# Fitting a nanobody to a bacterial glutaredoxin

How do you hold on to a patch of protein that is greasy and charged at once? That was the problem posed by this glutaredoxin from Vibrionaceae, where proline, alanine and aromatic rings lay right beside acidic and basic side chains. Every structure and outcome you will meet here was computed, and none was measured in an assay.

The target: MKRITLYMGPRCPHCEAAKAYLDKKGLRYRVVDTATPKGKKLLAATGSRGVPVICIGDTTLRGFSPKAVEKALKGE

The starting nanobody: QVQLQESGGGLVQPGGSLRLSCAASGSVSSIYLMGWYRQAPGKQRELVAAITSRGDTDYADSVKGRFTISRDNAKNTVYLQMNSLKPEDTAVYYCTAFDIDDGSYYWGQGTQVTVSS

Computed backbone of the complex, before any changes:
Amino acid sequence: MKRITLYMGPRCPHCEAAKAYLDKKGLRYRVVDTATPKGKKLLAATGSRGVPVICIGDTTLRGFSPKAVEKALKGE
Amino acid sequence: QVQLQESGGGLVQPGGSLRLSCAASGSVSSIYLMGWYRQAPGKQRELVAAITSRGDTDYADSVKGRFTISRDNAKNTVYLQMNSLKPEDTAVYYCTAFDIDDGSYYWGQGTQVTVSS
């Protein structure tokens, strides 16, 4: 199972949708809270300016797309 | 499957108001996120506002303080109250819904909003 990291912040409906989707699929994931100084630096290191960001293995997904998540989980 | 029906678009003078509605039908029990996007001629489609079933909201910076998104979960209907309209708000407005069970985004056909003297 590839490692999944979800970067999320406050007042982010698409972040909540991503989290709810991962929970529904029974996938394990780590959350980075971008409201904290550490989380903000980690988000910047992904090359992204906003949330949600979903890292799956070596793939960085900007925004939430269930199809993109499933493709990244299957792909090499 | 989810069908979305928008209403409430039209022509309005600068400074005026409109209220958009979007009713979801079909398999609606799993709709988690609803929202509005808009697309002006020659521009990319952009997020206007979004709301979860729990009432968490977000807005594009360009509409904050002027637009209010709301949702009636019992009717599976999302609303966009647009106040203090500007010519820059002229666009086709699309309703969206995200169904968490099938993992699909659904889109309405769009409703035209025109702000002109």

We count residues sequentially along each chain, without antibody numbering. On the target, the site ran from loop residues R11 and C12 along a helix carrying P13, H14, E16, A17, A20, Y21 and K24, with F64 and P66 alongside. Each step altered the best design so far, the incumbent, and was judged against it.

## Step 1: I100F

We began in the binder's CDR3, where I100 rested against the target's A20, Y21 and K24. With I100F, the binder was expected to bind less tightly. No reliable pose emerged, but a rigid ring may have been too bulky for this spot on the helix.

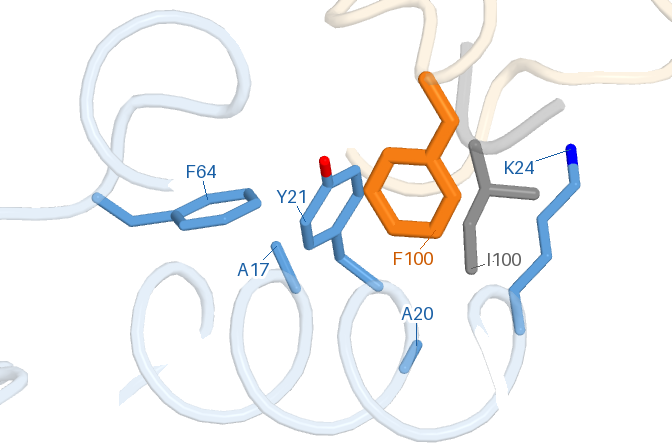
I100F near target A17, A20, Y21, K24 and F64, with the old side chain gray, the new one orange and target residues blue. Here and below, any dashes link polar atoms that lie close in one sampled model; the discussion ignores those that don't recur across predictions.

## Step 2: L33E+R54N+G103S

The binder's L33, in CDR1, covered target P13, H14 and A17. Its R54, in CDR2, formed a salt bridge with E16, and G103, in CDR3, grazed Y21 and P66. Under L33E+R54N+G103S, predicted affinity moved downward. The placement became uncertain. Burying a carboxylate is costly, though the blame could not be divided among three changes.

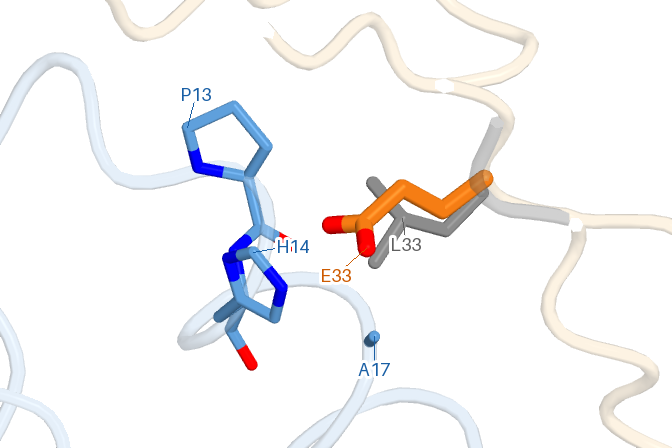
L33E, laid onto the earlier design's pose, with target P13, H14 and A17.

## Step 3: D101Q+G103L

In CDR3, D101 paired with the target's K24, while G103 skimmed Y21 and P66. The change was D101Q+G103L, and the modelled hold was looser. Without a dependable pose, either the lost charge or the added bulk could have been responsible.

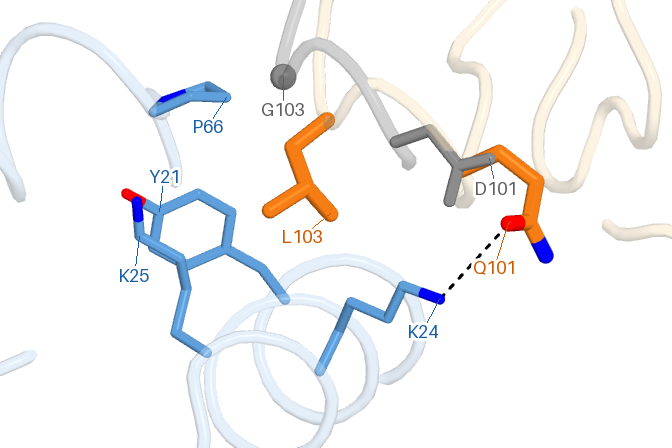
D101Q+G103L with target Y21, K24, K25 and P66.

## Step 4: I100P

We returned to I100 and its seat on target A20, Y21 and K24. With I100P, weaker binding was expected. The binder found no settled position, perhaps because proline constrains the backbone and reaches less far.

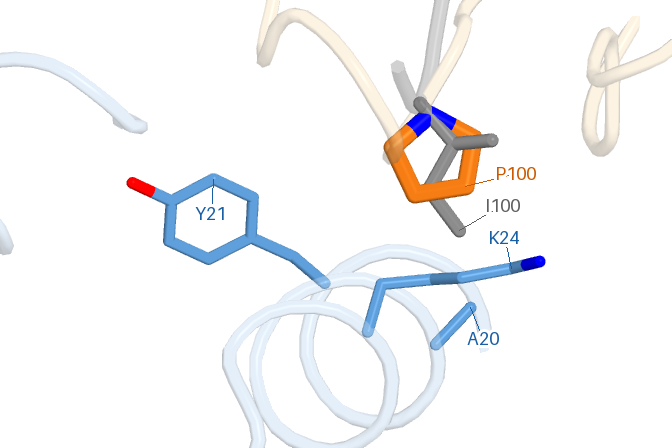
I100P with target A20, Y21 and K24.

## Step 5: Y32N+L33I

These CDR1 neighbours shared the target helix, Y32 lying on E16, A17 and A20, and L33 on P13, H14 and A17. Under Y32N+L33I, computed affinity fell. No trustworthy pose resulted. Losing a broad ring or moving leucine's branch point could each have spoiled the fit.

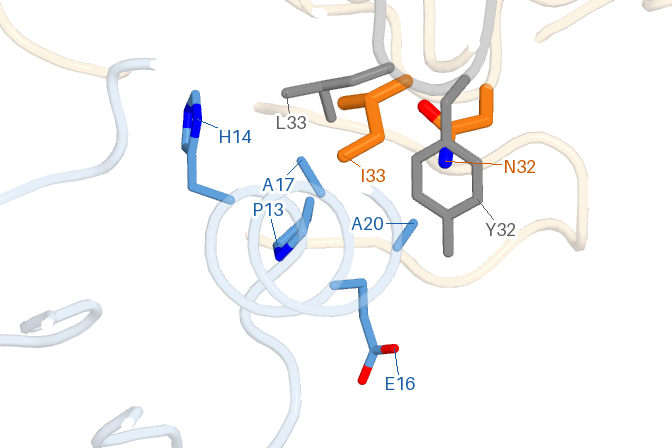
Y32N+L33I with target P13, H14, E16, A17 and A20.

## Step 6: T57A

T57, in CDR2, only brushed the target's R11 and P13. We come to T57A, whose predicted effect was a tighter hold, and this became the incumbent. A57 still grazed P13, while the binder's D58 now leaned on R11. Trimming one residue may have let its neighbour settle.

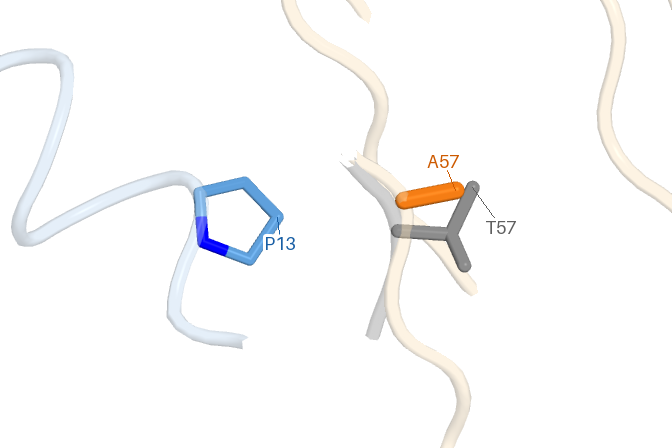
T57A with target P13.

## Step 7: F98W+I100V

F98, in CDR3, sat among target A17, F64 and P66, with I100 on A20, Y21 and K24. With F98W+I100V, the binder was expected to bind much less tightly. Its pose could not be trusted. Tryptophan may have overfilled the space, but it was never tested alone.

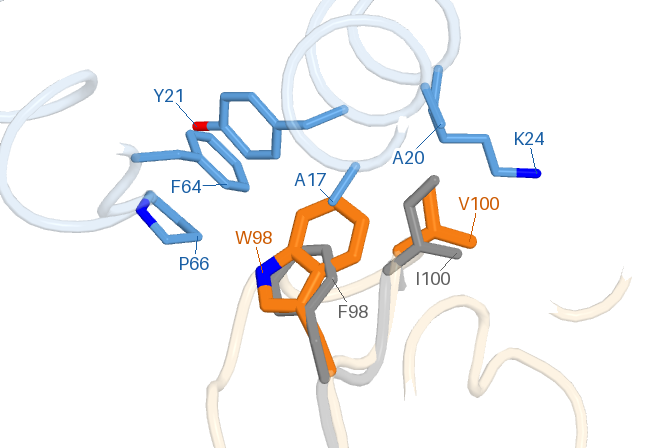
F98W+I100V with target A17, A20, Y21, K24, F64 and P66.

## Step 8: D58Y

The binder's D58, at the end of CDR2, lay against target R11 and P13. Under D58Y, predicted affinity declined. There was no firm pose to inspect, but a large ring plausibly crowded this corner.

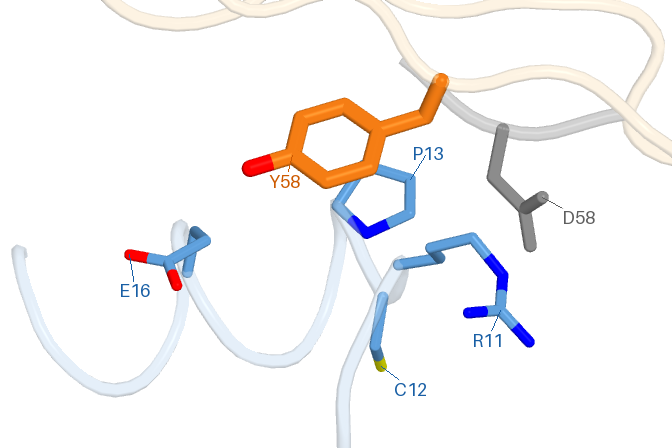
D58Y with target R11, C12, P13 and E16.

## Step 9: D58G+F98Y

Again D58 touched target R11 and P13, and F98 touched A17, F64 and P66. The pair D58G+F98Y left the modelled hold about the same, so the incumbent stayed. G58 hardly reached its partners, while Y98 kept all three. The binder's D101 gained packing on K24, and L33 lost it on A17. Both changes may have been tolerated, or their effects may have cancelled.

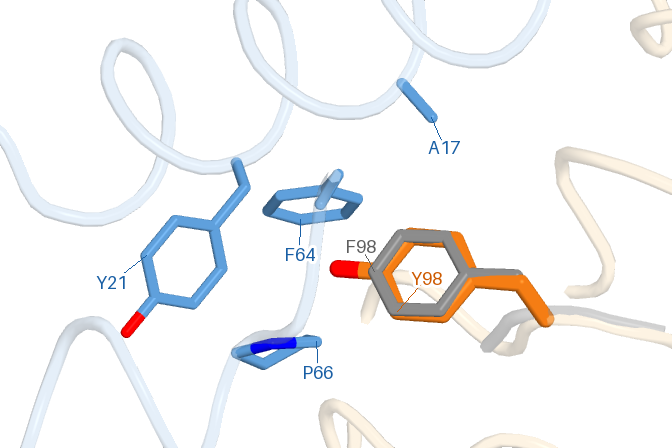
F98Y with target A17, Y21, F64 and P66.

## Step 10: Y32R+D101S+Y105M

Y32 covered target E16, A17 and A20, D101 paired with K24, and Y105, in CDR3, lightly met H14, F64 and P66. With Y32R+D101S+Y105M, far weaker binding was expected. No convincing pose remained. Giving up two rings and a salt bridge together was probably too much.

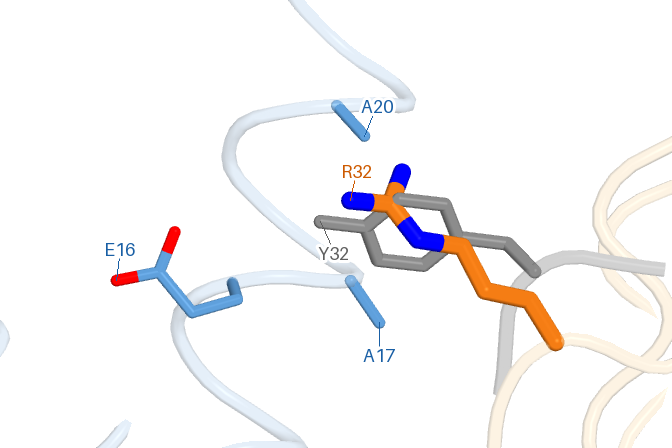
Y32R with target E16, A17 and A20.

## Step 11: D56S

D56, in CDR2, just grazed the target's P13, and in the starting design its negative charge had sat close to that of E16. Under D56S, computed affinity rose, giving a new incumbent. S56 hydrogen-bonded to E16, and the binder's T52 now both packed against that glutamate and hydrogen-bonded to it. The likely lesson was that a hydroxyl suited a carboxylate that another acid had repelled.

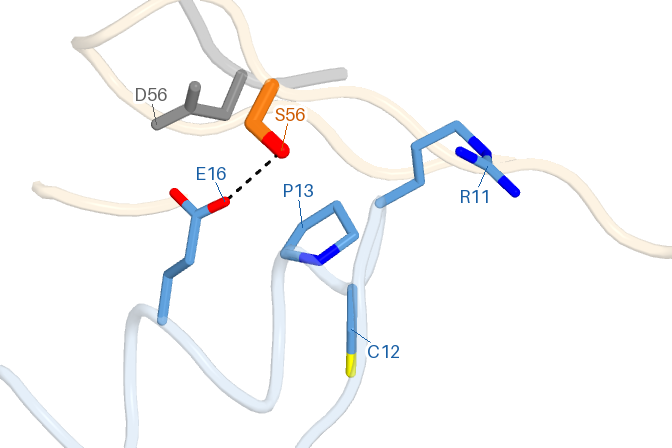
D56S with target R11, C12, P13 and E16.

## Step 12: D58V

D58 still rested on target R11 and P13. The change D58V loosened the predicted hold. V58 kept P13 but lost R11, and the binder's A50 came off P13. A branched, greasy side chain may have nudged the loop out of place.

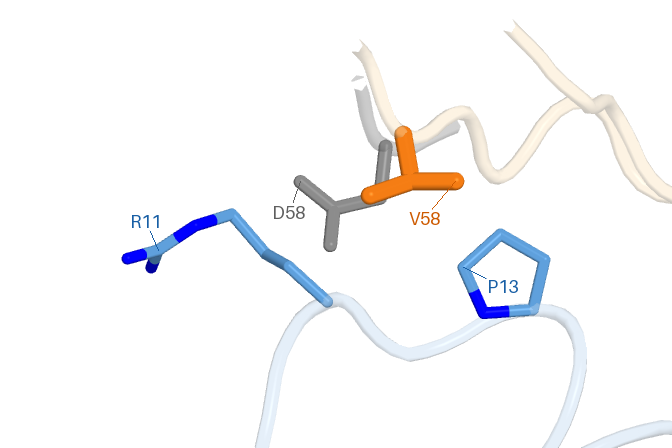
D58V with target R11 and P13.

## Step 13: L33G+D58Y+Y105F

L33 covered target P13, H14 and A17, D58 met R11 and P13, and Y105 skimmed H14, F64 and P66. With L33G+D58Y+Y105F, the binder was expected to bind far less tightly. Its placement was unresolved. D58Y had already hurt alone, and removing leucine's side chain probably left a hole as well.

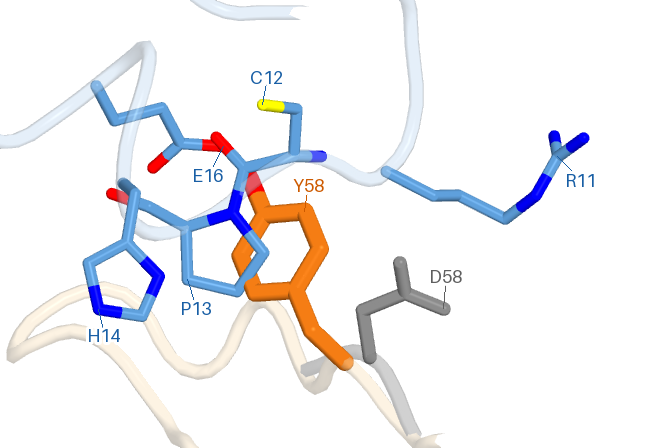
D58Y, laid onto the earlier design's pose, with target R11, C12, P13, H14 and E16.

## Step 14: Y32F+I100V

Y32 lay on target E16, A17 and A20, and I100 on A20, Y21 and K24. Under Y32F+I100V, predicted affinity moved upward, and both changes were carried forward. F32 kept the same partners, while V100 kept A20 and K24 but released Y21. Shedding a hydroxyl may have suited the alanine surface, though neither change was isolated. Valine's presence here also cast more suspicion on the tryptophan in step 7.

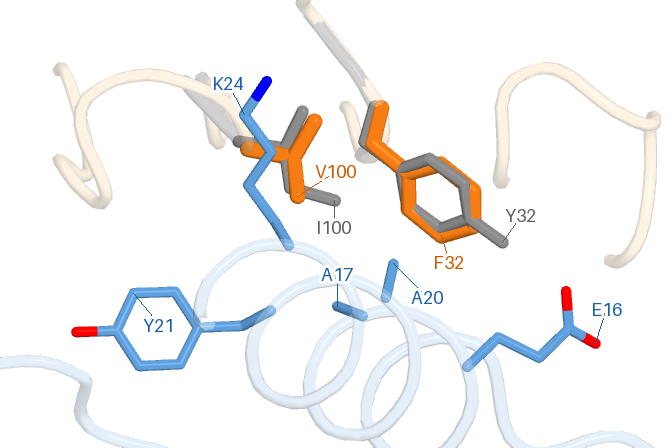
Y32F+I100V with target E16, A17, A20, Y21 and K24.

## Step 15: V100L+D101Y

V100 touched target A20 and K24, and D101 both packed on K24 and paired with its charge. After V100L+D101Y, the modelled hold was about as tight as before, and the incumbent remained. L100 reached Y21, whereas Y101 made only glancing contact with K24. Extra packing may have offset the lost salt bridge.

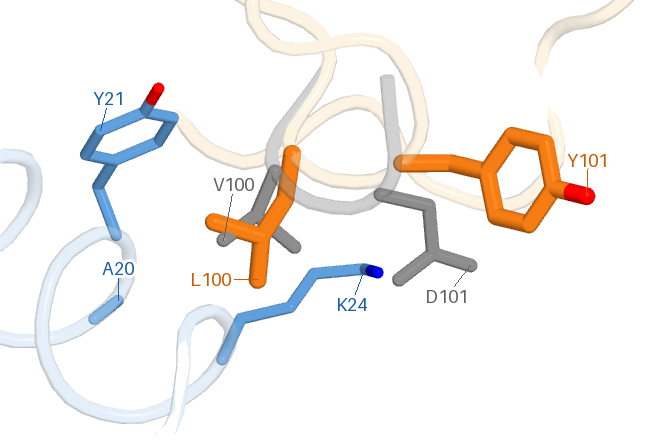
V100L+D101Y with target A20, Y21 and K24.

## Step 16: T52S+R54Y+S56T

In CDR2, T52 packed on target P13 and E16, and both it and S56 hydrogen-bonded to E16. R54 by now had no stable partner. With T52S+R54Y+S56T, tighter binding was expected, and this took over as the incumbent.

Both hydrogen bonds survived. S52 packed only on P13, Y54 lay against E16, and T56 spread over R11, P13 and E16. Elsewhere, the binder's V100 reached Y21 and A50 left P13. The trio seemed to add packing around the retained hydroxyls, with no single change earning the credit.

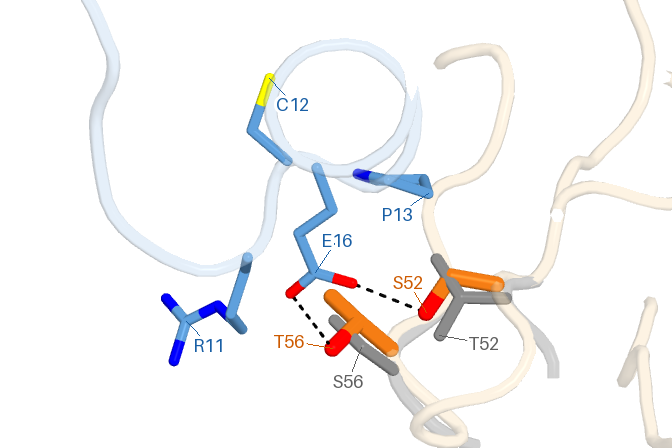
T52S+S56T with target R11, C12, P13 and E16.

## Step 17: S52H

S52 sat against the target's P13 and hydrogen-bonded to E16. Under S52H, computed affinity dropped steeply. No credible pose was found. Since serine and threonine had both fitted, the imidazole was probably too large to make the same bond.

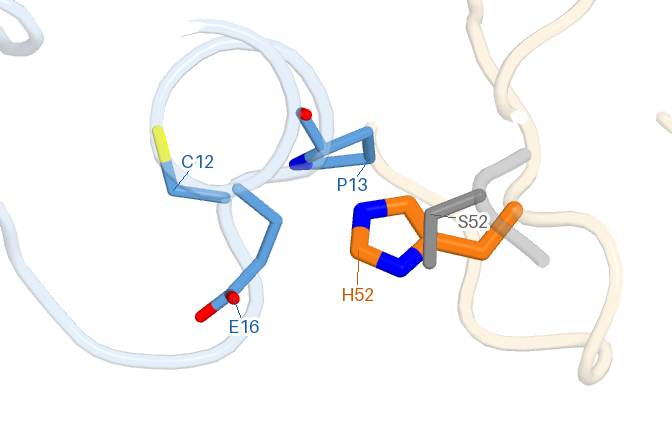
S52H with target C12, P13 and E16.

## Step 18: F32L+I51F+D58R

F32 covered target E16, A17 and A20. In CDR2, I51 brushed P13 and D58 packed on it. The change F32L+I51F+D58R made the predicted hold much looser, and left the pose in doubt. The lost ring, the added bulk and a positive charge near the target's R11 were all possible culprits.

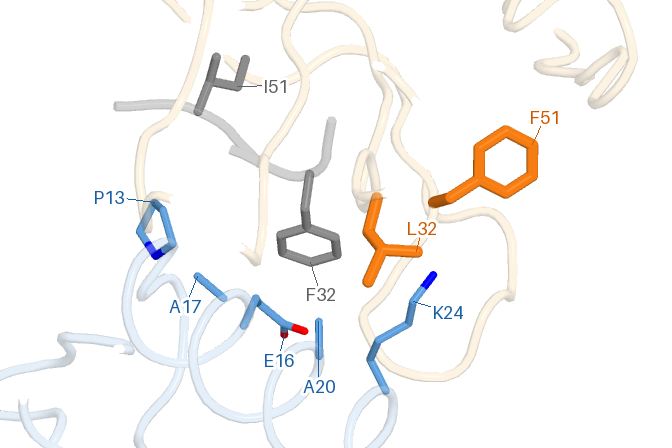
F32L+I51F with target P13, E16, A17, A20 and K24.

## Step 19: S53I+S104E

Neither S53 in CDR2 nor S104 in CDR3 had a lasting contact with the target. With S53I+S104E, the binder was expected to bind more tightly, and both changes were kept. The new side chains had no lasting contacts either, although the binder's T56 gained C12 and Y54 left E16. These contacts did not really explain the gain.

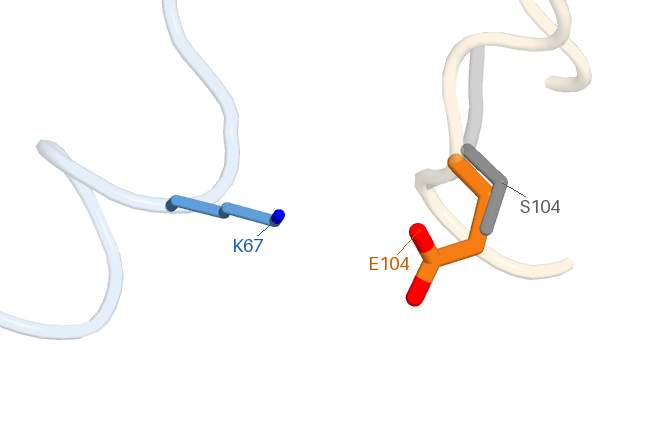
S104E with target K67.

## What this target wants

That last incumbent was the best design overall, with a confidently modelled interface and predicted binding far better than at the start. It carried Y32F+T52S+S53I+R54Y+D56T+T57A+I100V+S104E.

Its sequence: QVQLQESGGGLVQPGGSLRLSCAASGSVSSIFLMGWYRQAPGKQRELVAAISIYGTADYADSVKGRFTISRDNAKNTVYLQMNSLKPEDTAVYYCTAFDVDDGEYYWGQGTQVTVSS

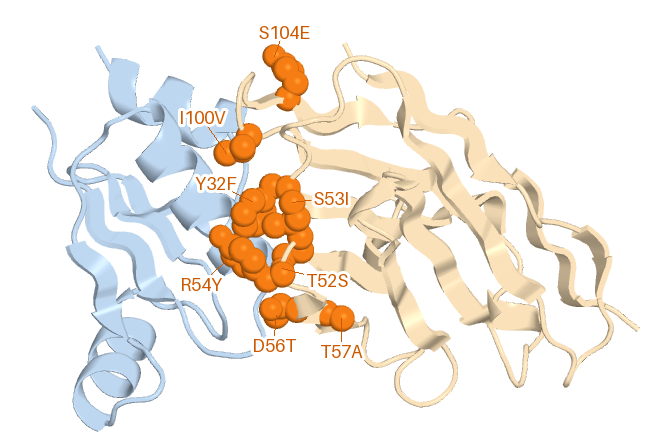
The whole final complex, with the target pale blue, the binder pale orange and side chains that differ from the start as orange spheres.

So what should you take away? The predictions favored a nonpolar cover for the target helix: an aromatic ring at binder position 32 over E16, A17 and A20, leucine at 33 over P13, H14 and A17, and a modest aliphatic side chain at 100 against A20, Y21 and K24. At 98 they accepted phenylalanine or tyrosine against A17, F64 and P66. The binder's framework L47 on H14 and its Y105 on P66 completed the cover. Much of this evidence came from combined changes, so treat the individual preferences as provisional.

Around the charges, the predictions favored small hydroxyl side chains at 52 and 56, both bonding to the target's E16, with alanine at 57. Aspartate stayed at 58 beside P13 and at 101 opposite K24, although each could be replaced in one combination without a clear predicted cost.

They argued against an acid at 56, histidine at 52, tyrosine or valine at 58, and phenylalanine or proline at 100. Less certainly, they disfavored tryptophan at 98 and any loss of the ring at 32 or the leucine at 33.